# Mutating an antibody Fv against an Enterobacterales nucleotide-binding protein

Target, a nucleotide-binding protein from Enterobacterales: MPSFDIVSEVDLQEARNAVDNASREVESRFDFRNVEASFELNDASKTIKVLSESDFQVNQLLDILRAKLLKRGIEGSSLDVPENIVHSGKTWFVEAKTETGH

Starting Fv, with each chain numbered sequentially: VH: EVQLVQSGAEVKKPGESLKISCKGSGYSSTYYRDGWVRQMPGKGLEWMGIISFDNSNARYSPSFQGQVTISADKSISTAYLQWSSLKASDTAMYYCARYGFQDPSETFWGQGTLVTVSS VL: DIVMTQSPDSLAVSLGERATINCKSSQSLLISVYGKNQLAWYQQKPGQPPKLLIYWGSTRASGVPDRFSGSGSGTDFTLTISSLQAEDVAVYYCQQRYFLPLTFGQGTKVEIK

Here is the predicted structure of the unmutated complex.
């Protein structure tokens, strides 16, 4: 079958590297001190959960993540980000897919 | 109104310990972080580190990591800067600065604490 | 660490004239989603703590006269005093608030010529 699986494995490792770099940037950012903020890559679903304490902060995290993906040769448009950010209790999140696949 | 009051001037000898304080009033400390800034005589401002009252998690500038300890007591809205063994080169003015979490206009300064370390 | 470089180190300006202070960061301070720069300007008069003048690169803090203005974006920033007054004699500092450790420029002393 086609090379999609091989490309997905390479993309997943690059996505993991980008997530790690994004997490490190957030740890260093002054405006995220004492703010819950995280990226969680799910290997099985190939999604990245982006969570913070407001929809604005989630959008900031997505911007950081896209920049780290771009540095690794992955276009930011390759993230399929839901239009609505979910609000659950004290947190806001989206689950972005790492593939173009609508 | 937010007010920050620092402890008084100190005259010390090399090798002595010291703990200076910065007490805040007029706000809930939960929403602020306390930073420390050194100004050596005739020199510029140097950021030393920061602590969150929430969890007492301190982060330091590399130049000050291991040289000082920043701590806080949330119950009295007070942050501390301390040395276990002062050096003459620690002679400086020390300011505390408190930063609002999301509003950068919320930046408040203490009056400063002059620390003089001489043989 | 983000290095902040101010120029000049000092300047002398006649009363009522324009004073211009430049600040350059070693990397961008722009939060692109927000369109804001994590750059602050402070005034420090002798024997006093610093006072916040400008935040977000260009927004005046409460109570700051409108002769003070901040401009620039990314890595290049300017503080302008459009008409210098006697009470504006001070040292001025830029500070980046993007990454820890927070860092200051070396300062610019403004004097009356």

All structures and effects described here came from a prediction model and may not reflect real binding.

## CDR-L1 and CDR-H2

Step 1 tried light I31D and Y34K, and predicted binding was looser. Light I31 had rested against target Q60, and light Y34 against target F56. The new aspartate and lysine formed salt bridges with target R29 and D31, respectively. However, the aspartate also sat near target D31, a like charge, and hydrogen bonds from light S32 to target D63 and light Y98 to target R29 disappeared. Those costs may have outweighed the bridges.

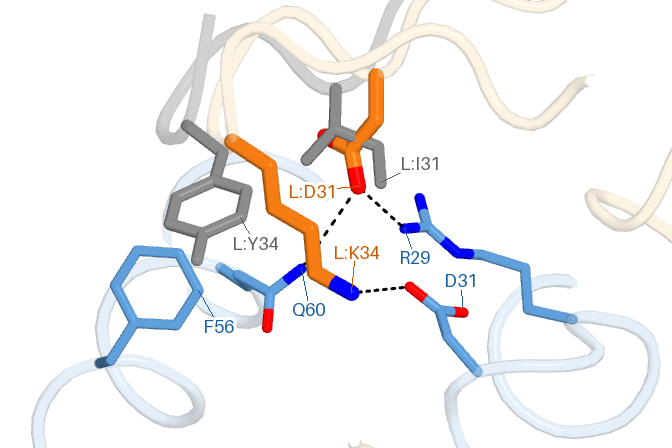
Light I31D and Y34K near target R29, D31, F56 and Q60, with old side chains gray, new ones orange and target residues blue. Throughout, dashed lines are the polar contacts of just the one model drawn; a bond that most other predictions lack is treated as absent in the text.

In step 2, heavy S52T and N57I were expected to lower affinity. The serine's hydrogen bond to target N34 became simple packing, perhaps because branching misaligned the hydroxyl. Heavy 57 only grazed target R33 either way. The starting design remained the running best.

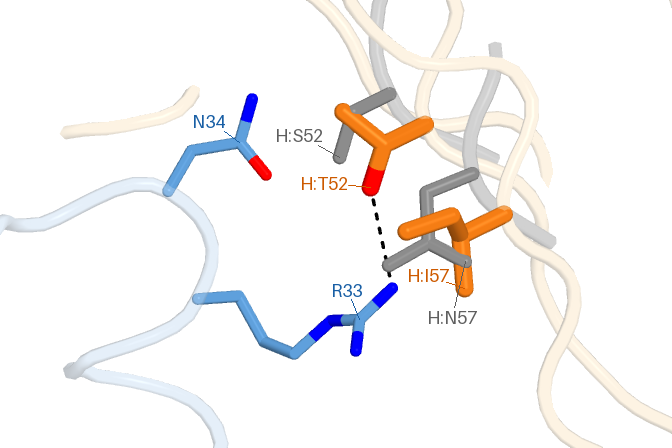
Heavy S52T and N57I beside target R33 and N34.

## CDR-L3 and the residues around target F30

Predicted binding after step 3, heavy R33Q and F101G with light Y98F and F99L, was greatly reduced. Heavy R33 had hydrogen-bonded to the target F30 backbone, heavy F101 had covered target N34 and V35, and both light aromatics had lain against target R29. The variant could not be placed reliably, so its contacts were unknown.

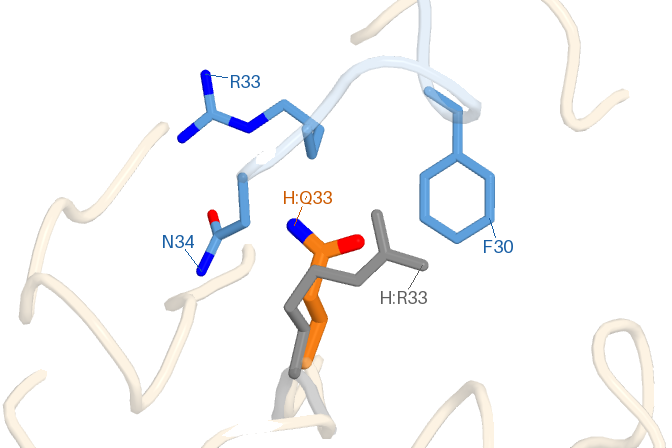
Heavy R33Q overlaid on the earlier pose, near target F30, R33 and N34.

Step 4 combined heavy N57Q and F101M with light Y98W and L100W, and modelled binding was much looser, with no dependable pose. Light Y98 and L100 had made backbone-to-backbone hydrogen bonds with target F30 and S28. Two tryptophans might have crowded that close pairing.

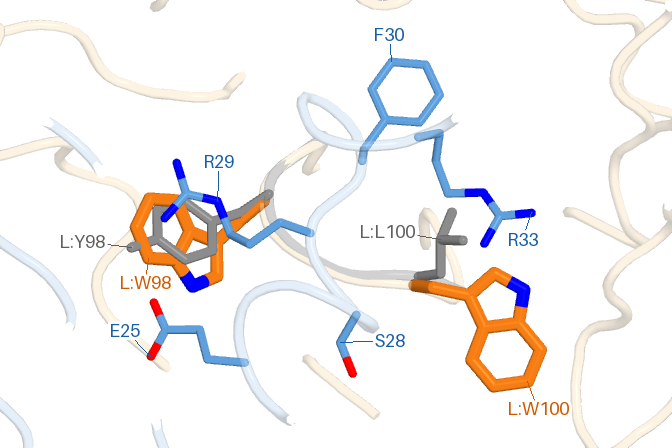
Light Y98W and L100W overlaid on the earlier pose, near target S28, R29 and F30.

In step 5, heavy I50T and D54R with light Y34M and L100P were expected to lower affinity sharply. The docking was uncertain. Proline lacks an amide hydrogen and could have disrupted the pairing with target S28, while threonine offered target F30 less hydrophobic surface than heavy I50 had.

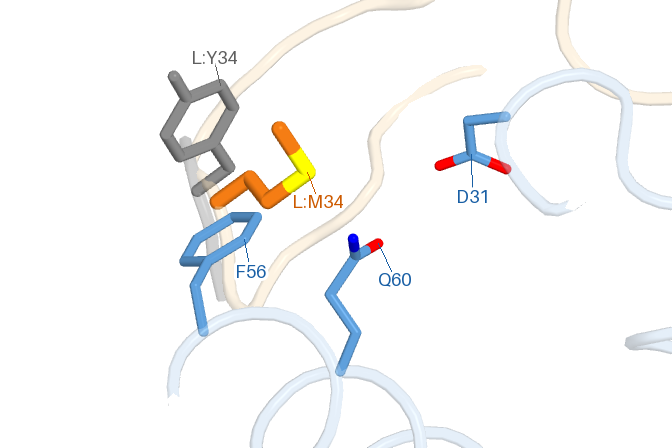
Light Y34M overlaid on the earlier pose, near target D31, F56 and Q60.

Predicted binding after step 6, heavy S52F and Y99I with light L100M and L102Y, fell steeply, and no trustworthy complex emerged. Heavy Y99 and both light leucines had surrounded target F30. These mutations reshaped that pocket and also removed the hydroxyl that had bonded to target N34.

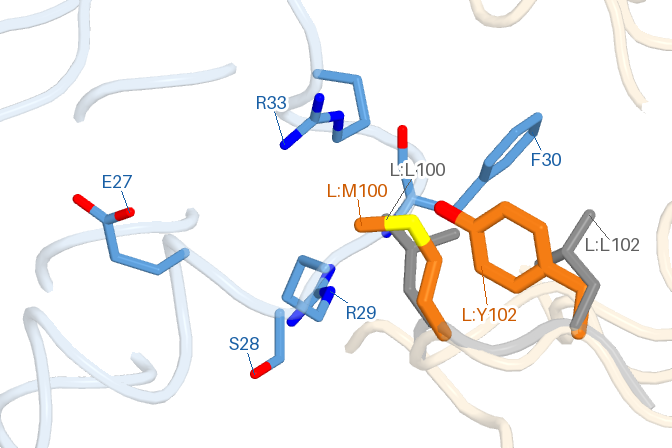
Light L100M and L102Y overlaid on the earlier pose, near target S28, F30 and R33.

Step 7 paired light Y34W with Y98W, and predicted binding was far looser, with the orientation unresolved. The tyrosines had contacted target F56 and R29, respectively. Larger rings may not have fitted at one or both sites.

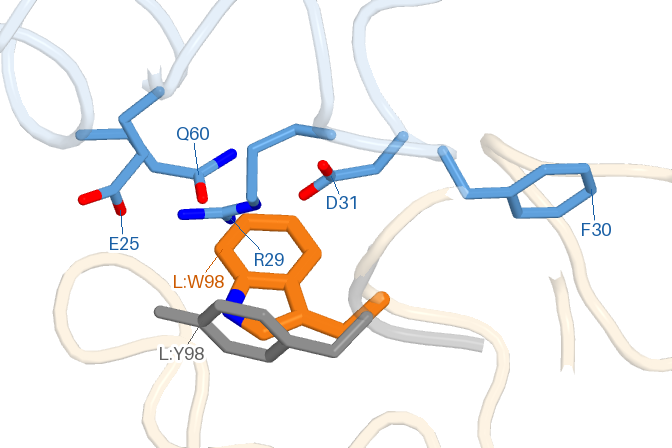
Light Y98W overlaid on the earlier pose, near target E25, R29 and F30.

In step 8, light Y34F and L102H were expected to cut affinity heavily. No credible pose remained. The first mutation only removed a hydroxyl, whereas the second put a polar ring where leucine had met target F30. That made the histidine my suspect, though it was not tested alone.

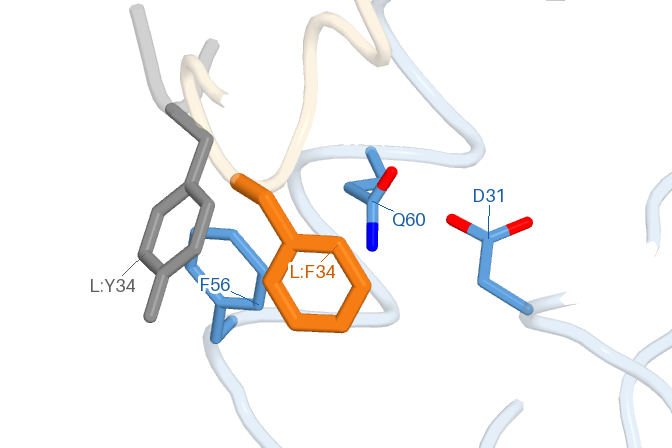
Light Y34F overlaid on the earlier pose, near target D31, F56 and Q60.

Modelled binding after step 9, heavy D54E with light I31Y, F99G and L102Y, was greatly reduced, and the placement was unreliable. Glycine removed the ring that had covered target E25, S28 and R29, while the tyrosines added bulk at positions facing target Q60 and F30.

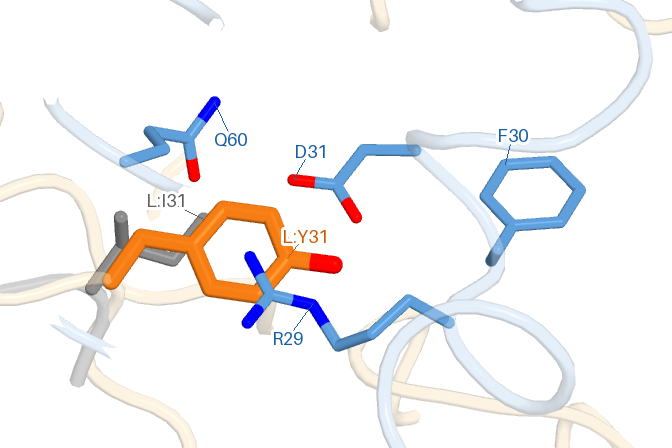
Light I31Y overlaid on the earlier pose, near target R29, D31 and Q60.

Step 10 tried heavy R33Y, I50T, D54E and F101S, and predicted binding was much looser, without a convincing pose. Heavy D54 had only brushed target N34. Shrinking the hydrophobic side chains against target F30, N34 and V35 seemed a likelier cause, as did replacing the arginine with a rigid ring.

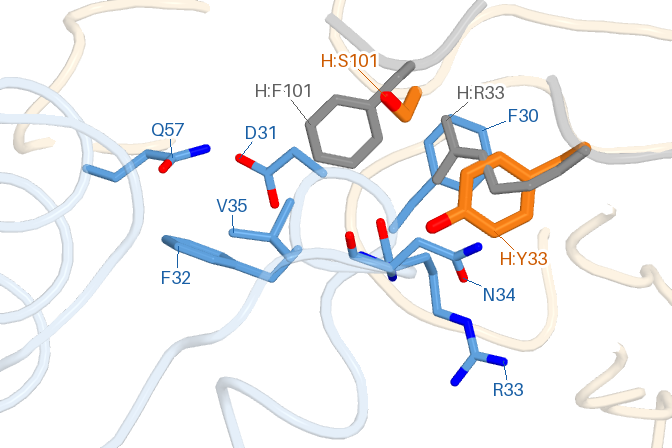
Heavy R33Y and F101S overlaid on the earlier pose, near target F30, R33, N34 and V35.

## Target R33, N34 and the F56–D63 helix

In step 11, heavy S52H and light V33D were expected to lower affinity greatly. The model could not settle on an interface. Light V33 had nestled against target N59, Q60 and D63, so aspartate risked repelling D63. Histidine also replaced the small hydrogen-bond partner of target N34.

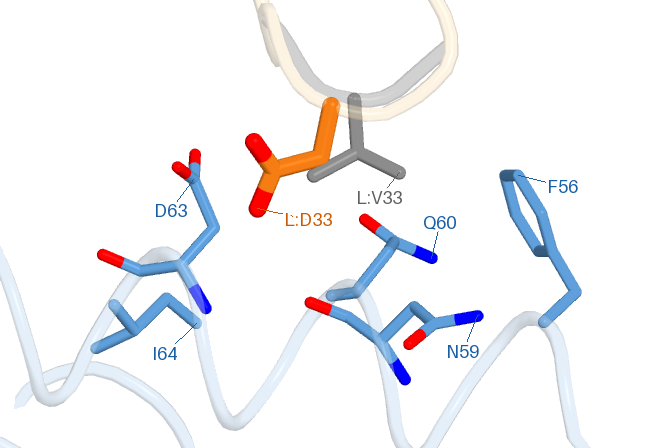
Light V33D overlaid on the earlier pose, near target N59, Q60 and D63.

Predicted binding after step 12, heavy R33Q and light F99L, improved, making this the running best. Glutamine gave up the bond to the target F30 backbone but gained one to target R33, plausibly also easing repulsion between arginines. Leucine kept contact with target S28 and R29 and let go of E25. Heavy R59 gained a hydrogen bond to target S28, although heavy I50 and light L100 lost contact with target F30. Both mutations had appeared in step 3, implicating heavy F101G, light Y98F or their combination with this pair in that result.

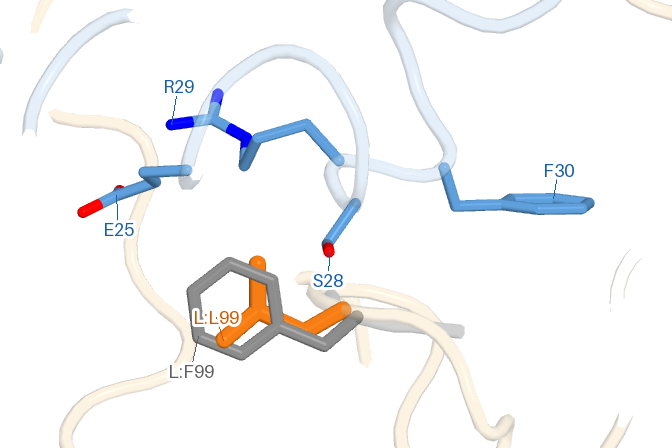
Light F99L beside target E25, S28, R29 and F30.

Step 13 added light V33R, R97M, Y98E and L100I, and modelled binding was far looser, with no reliable docking. A long, charged arginine replaced the compact valine on the target helix, and the other three mutations altered the loop holding target S28 through F30. Any could have contributed.

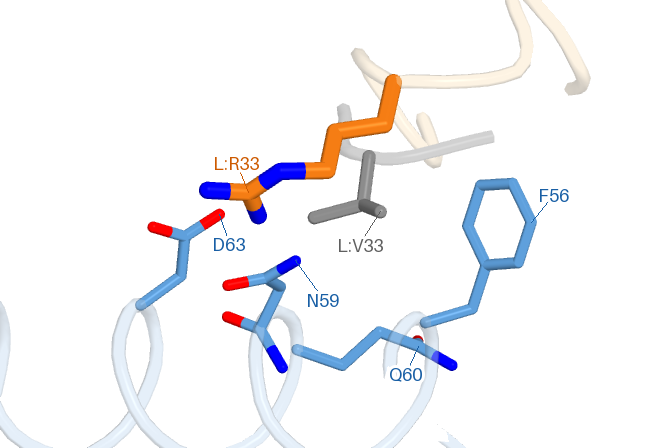
Light V33R overlaid on the earlier pose, near target F56, N59, Q60 and D63.

In step 14, heavy F101R and light L102Q were expected to reduce affinity sharply. The pose was indeterminate. Heavy F101 had leaned on target R33 and N34, so arginine risked charge repulsion, while glutamine made the target F30 pocket more polar.

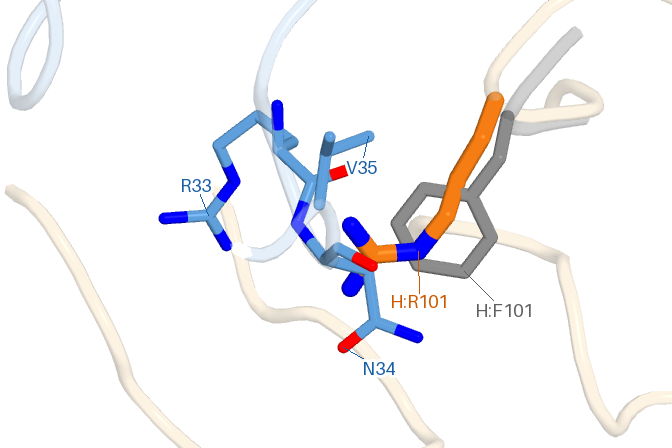
Heavy F101R overlaid on the earlier pose, near target R33, N34 and V35.

## CDR-L1 and CDR-H3 around target R29 and D31

Predicted binding after step 15, light I31E, Y34K, T59S and Y98F, improved, and this became the running best. Where isoleucine had only made packing contacts, glutamate formed a salt bridge with target R29 and a hydrogen bond with Q60. Lysine retained contact with target F56. Phenylalanine lost the tyrosine's hydrogen bond to target R29 but kept its packing and backbone pairing. Light 59 made no lasting contact either way. Heavy I50 regained target F30, and heavy Q102 bonded to the target D31 backbone. Glutamate's reach may have suited this site better than step 1's aspartate, but no mutation was isolated.

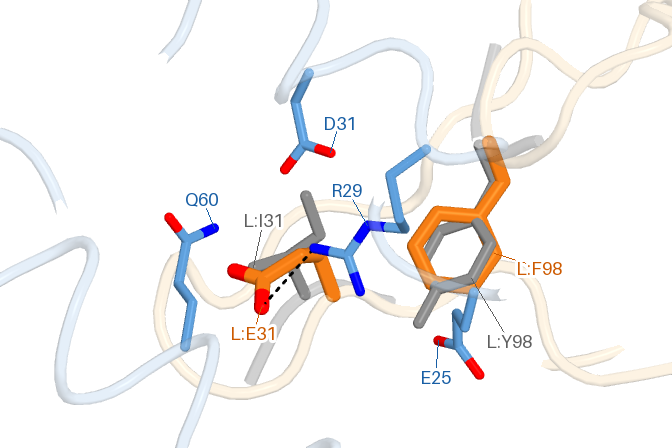
Light Y98F and I31E beside target E25, R29, D31 and Q60.

Step 16 tried heavy G100N, F101G and Q102G with light E31D, and predicted binding was much looser, with no dependable placement. The new glycines removed side chains that had contacted target D31, R33 and N34 and may have loosened CDR-H3. Aspartate also shortened the partner of target R29.

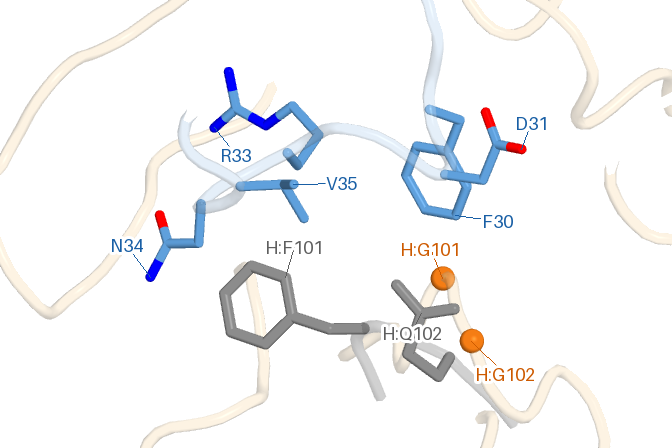
Heavy F101G and Q102G overlaid on the earlier pose, near target D31, R33 and N34.

In step 17, heavy Y99L with light E31P, V33N and F98Y was expected to lower affinity greatly. Leucine still touched target F30, but proline gave up the salt bridge to target R29 and the bond to Q60. Asparagine bonded to target R29 while retaining only D63 of valine's helix contacts, and tyrosine bonded to target E25. Light S32, K34 and R97 lost their contacts with target D63, F56 and F30, respectively. The new hydrogen bonds apparently could not offset a dislodged CDR-L1.

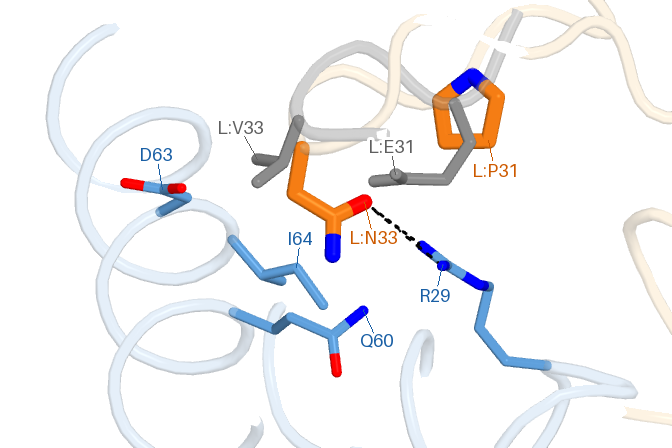
Light V33N and E31P near target R29, Q60 and D63, with the old binder overlaid on the new pose.

Modelled binding after step 18, heavy F101K and light E31D, was greatly reduced. Lysine only skimmed target R33 and N34, where phenylalanine had packed. Aspartate kept the bonds to target R29 and Q60 but sat near target D31, as in step 1. Lost packing and like-charge repulsion probably outweighed a new salt bridge from light K34 to target D31.

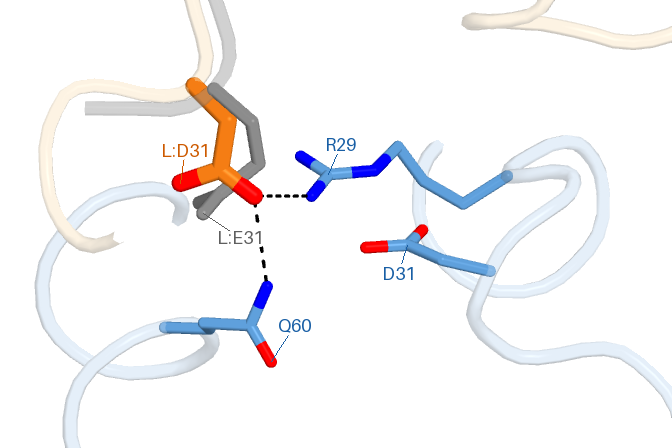
Light E31D beside target R29, D31 and Q60.

## The interface as a whole

The overall best came from step 15 and carried heavy R33Q with light I31E, Y34K, T59S, Y98F and F99L. It was predicted to bind far better than the start, with a confidently modelled interface.

Final sequence: VH: EVQLVQSGAEVKKPGESLKISCKGSGYSSTYYQDGWVRQMPGKGLEWMGIISFDNSNARYSPSFQGQVTISADKSISTAYLQWSSLKASDTAMYYCARYGFQDPSETFWGQGTLVTVSS VL: DIVMTQSPDSLAVSLGERATINCKSSQSLLESVKGKNQLAWYQQKPGQPPKLLIYWGSSRASGVPDRFSGSGSGTDFTLTISSLQAEDVAVYYCQQRFLLPLTFGQGTKVEIK

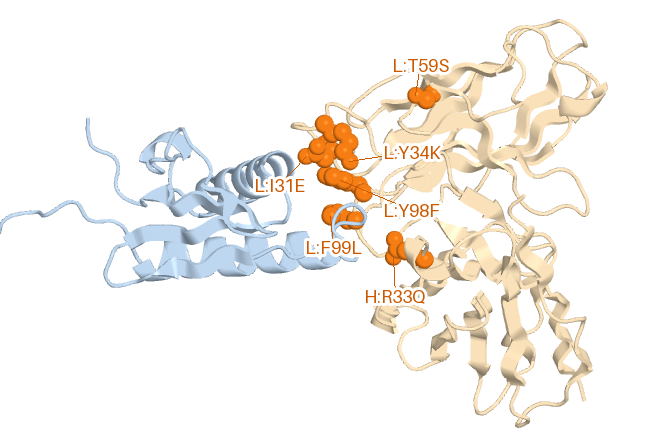
The final complex, with the target pale blue, the binder pale orange and the mutated side chains as orange spheres.

Since mutations always came in groups, the preferences at single positions were inferences. The predictions favored enclosing target F30 with heavy I50 and Y99 and light R97 and L102, while light F98 and L100 paired with the target backbone. Leucine sufficed at light 99. Around target R33 and N34, they favored neutral glutamine at heavy 33, a small hydrogen-bonding serine at heavy 52 and phenylalanine at heavy 101, with heavy Q102 reaching the target D31 backbone. In CDR-L1, they favored glutamate at light 31 to span target R29 and Q60, with light S32, a compact hydrophobic V33 and K34 along the helix.

The predictions disfavored designs that replaced heavy F101 or light L100 or L102, put tryptophan at light 98, made light 33 polar or charged, or placed aspartate at light 31 beside target D31.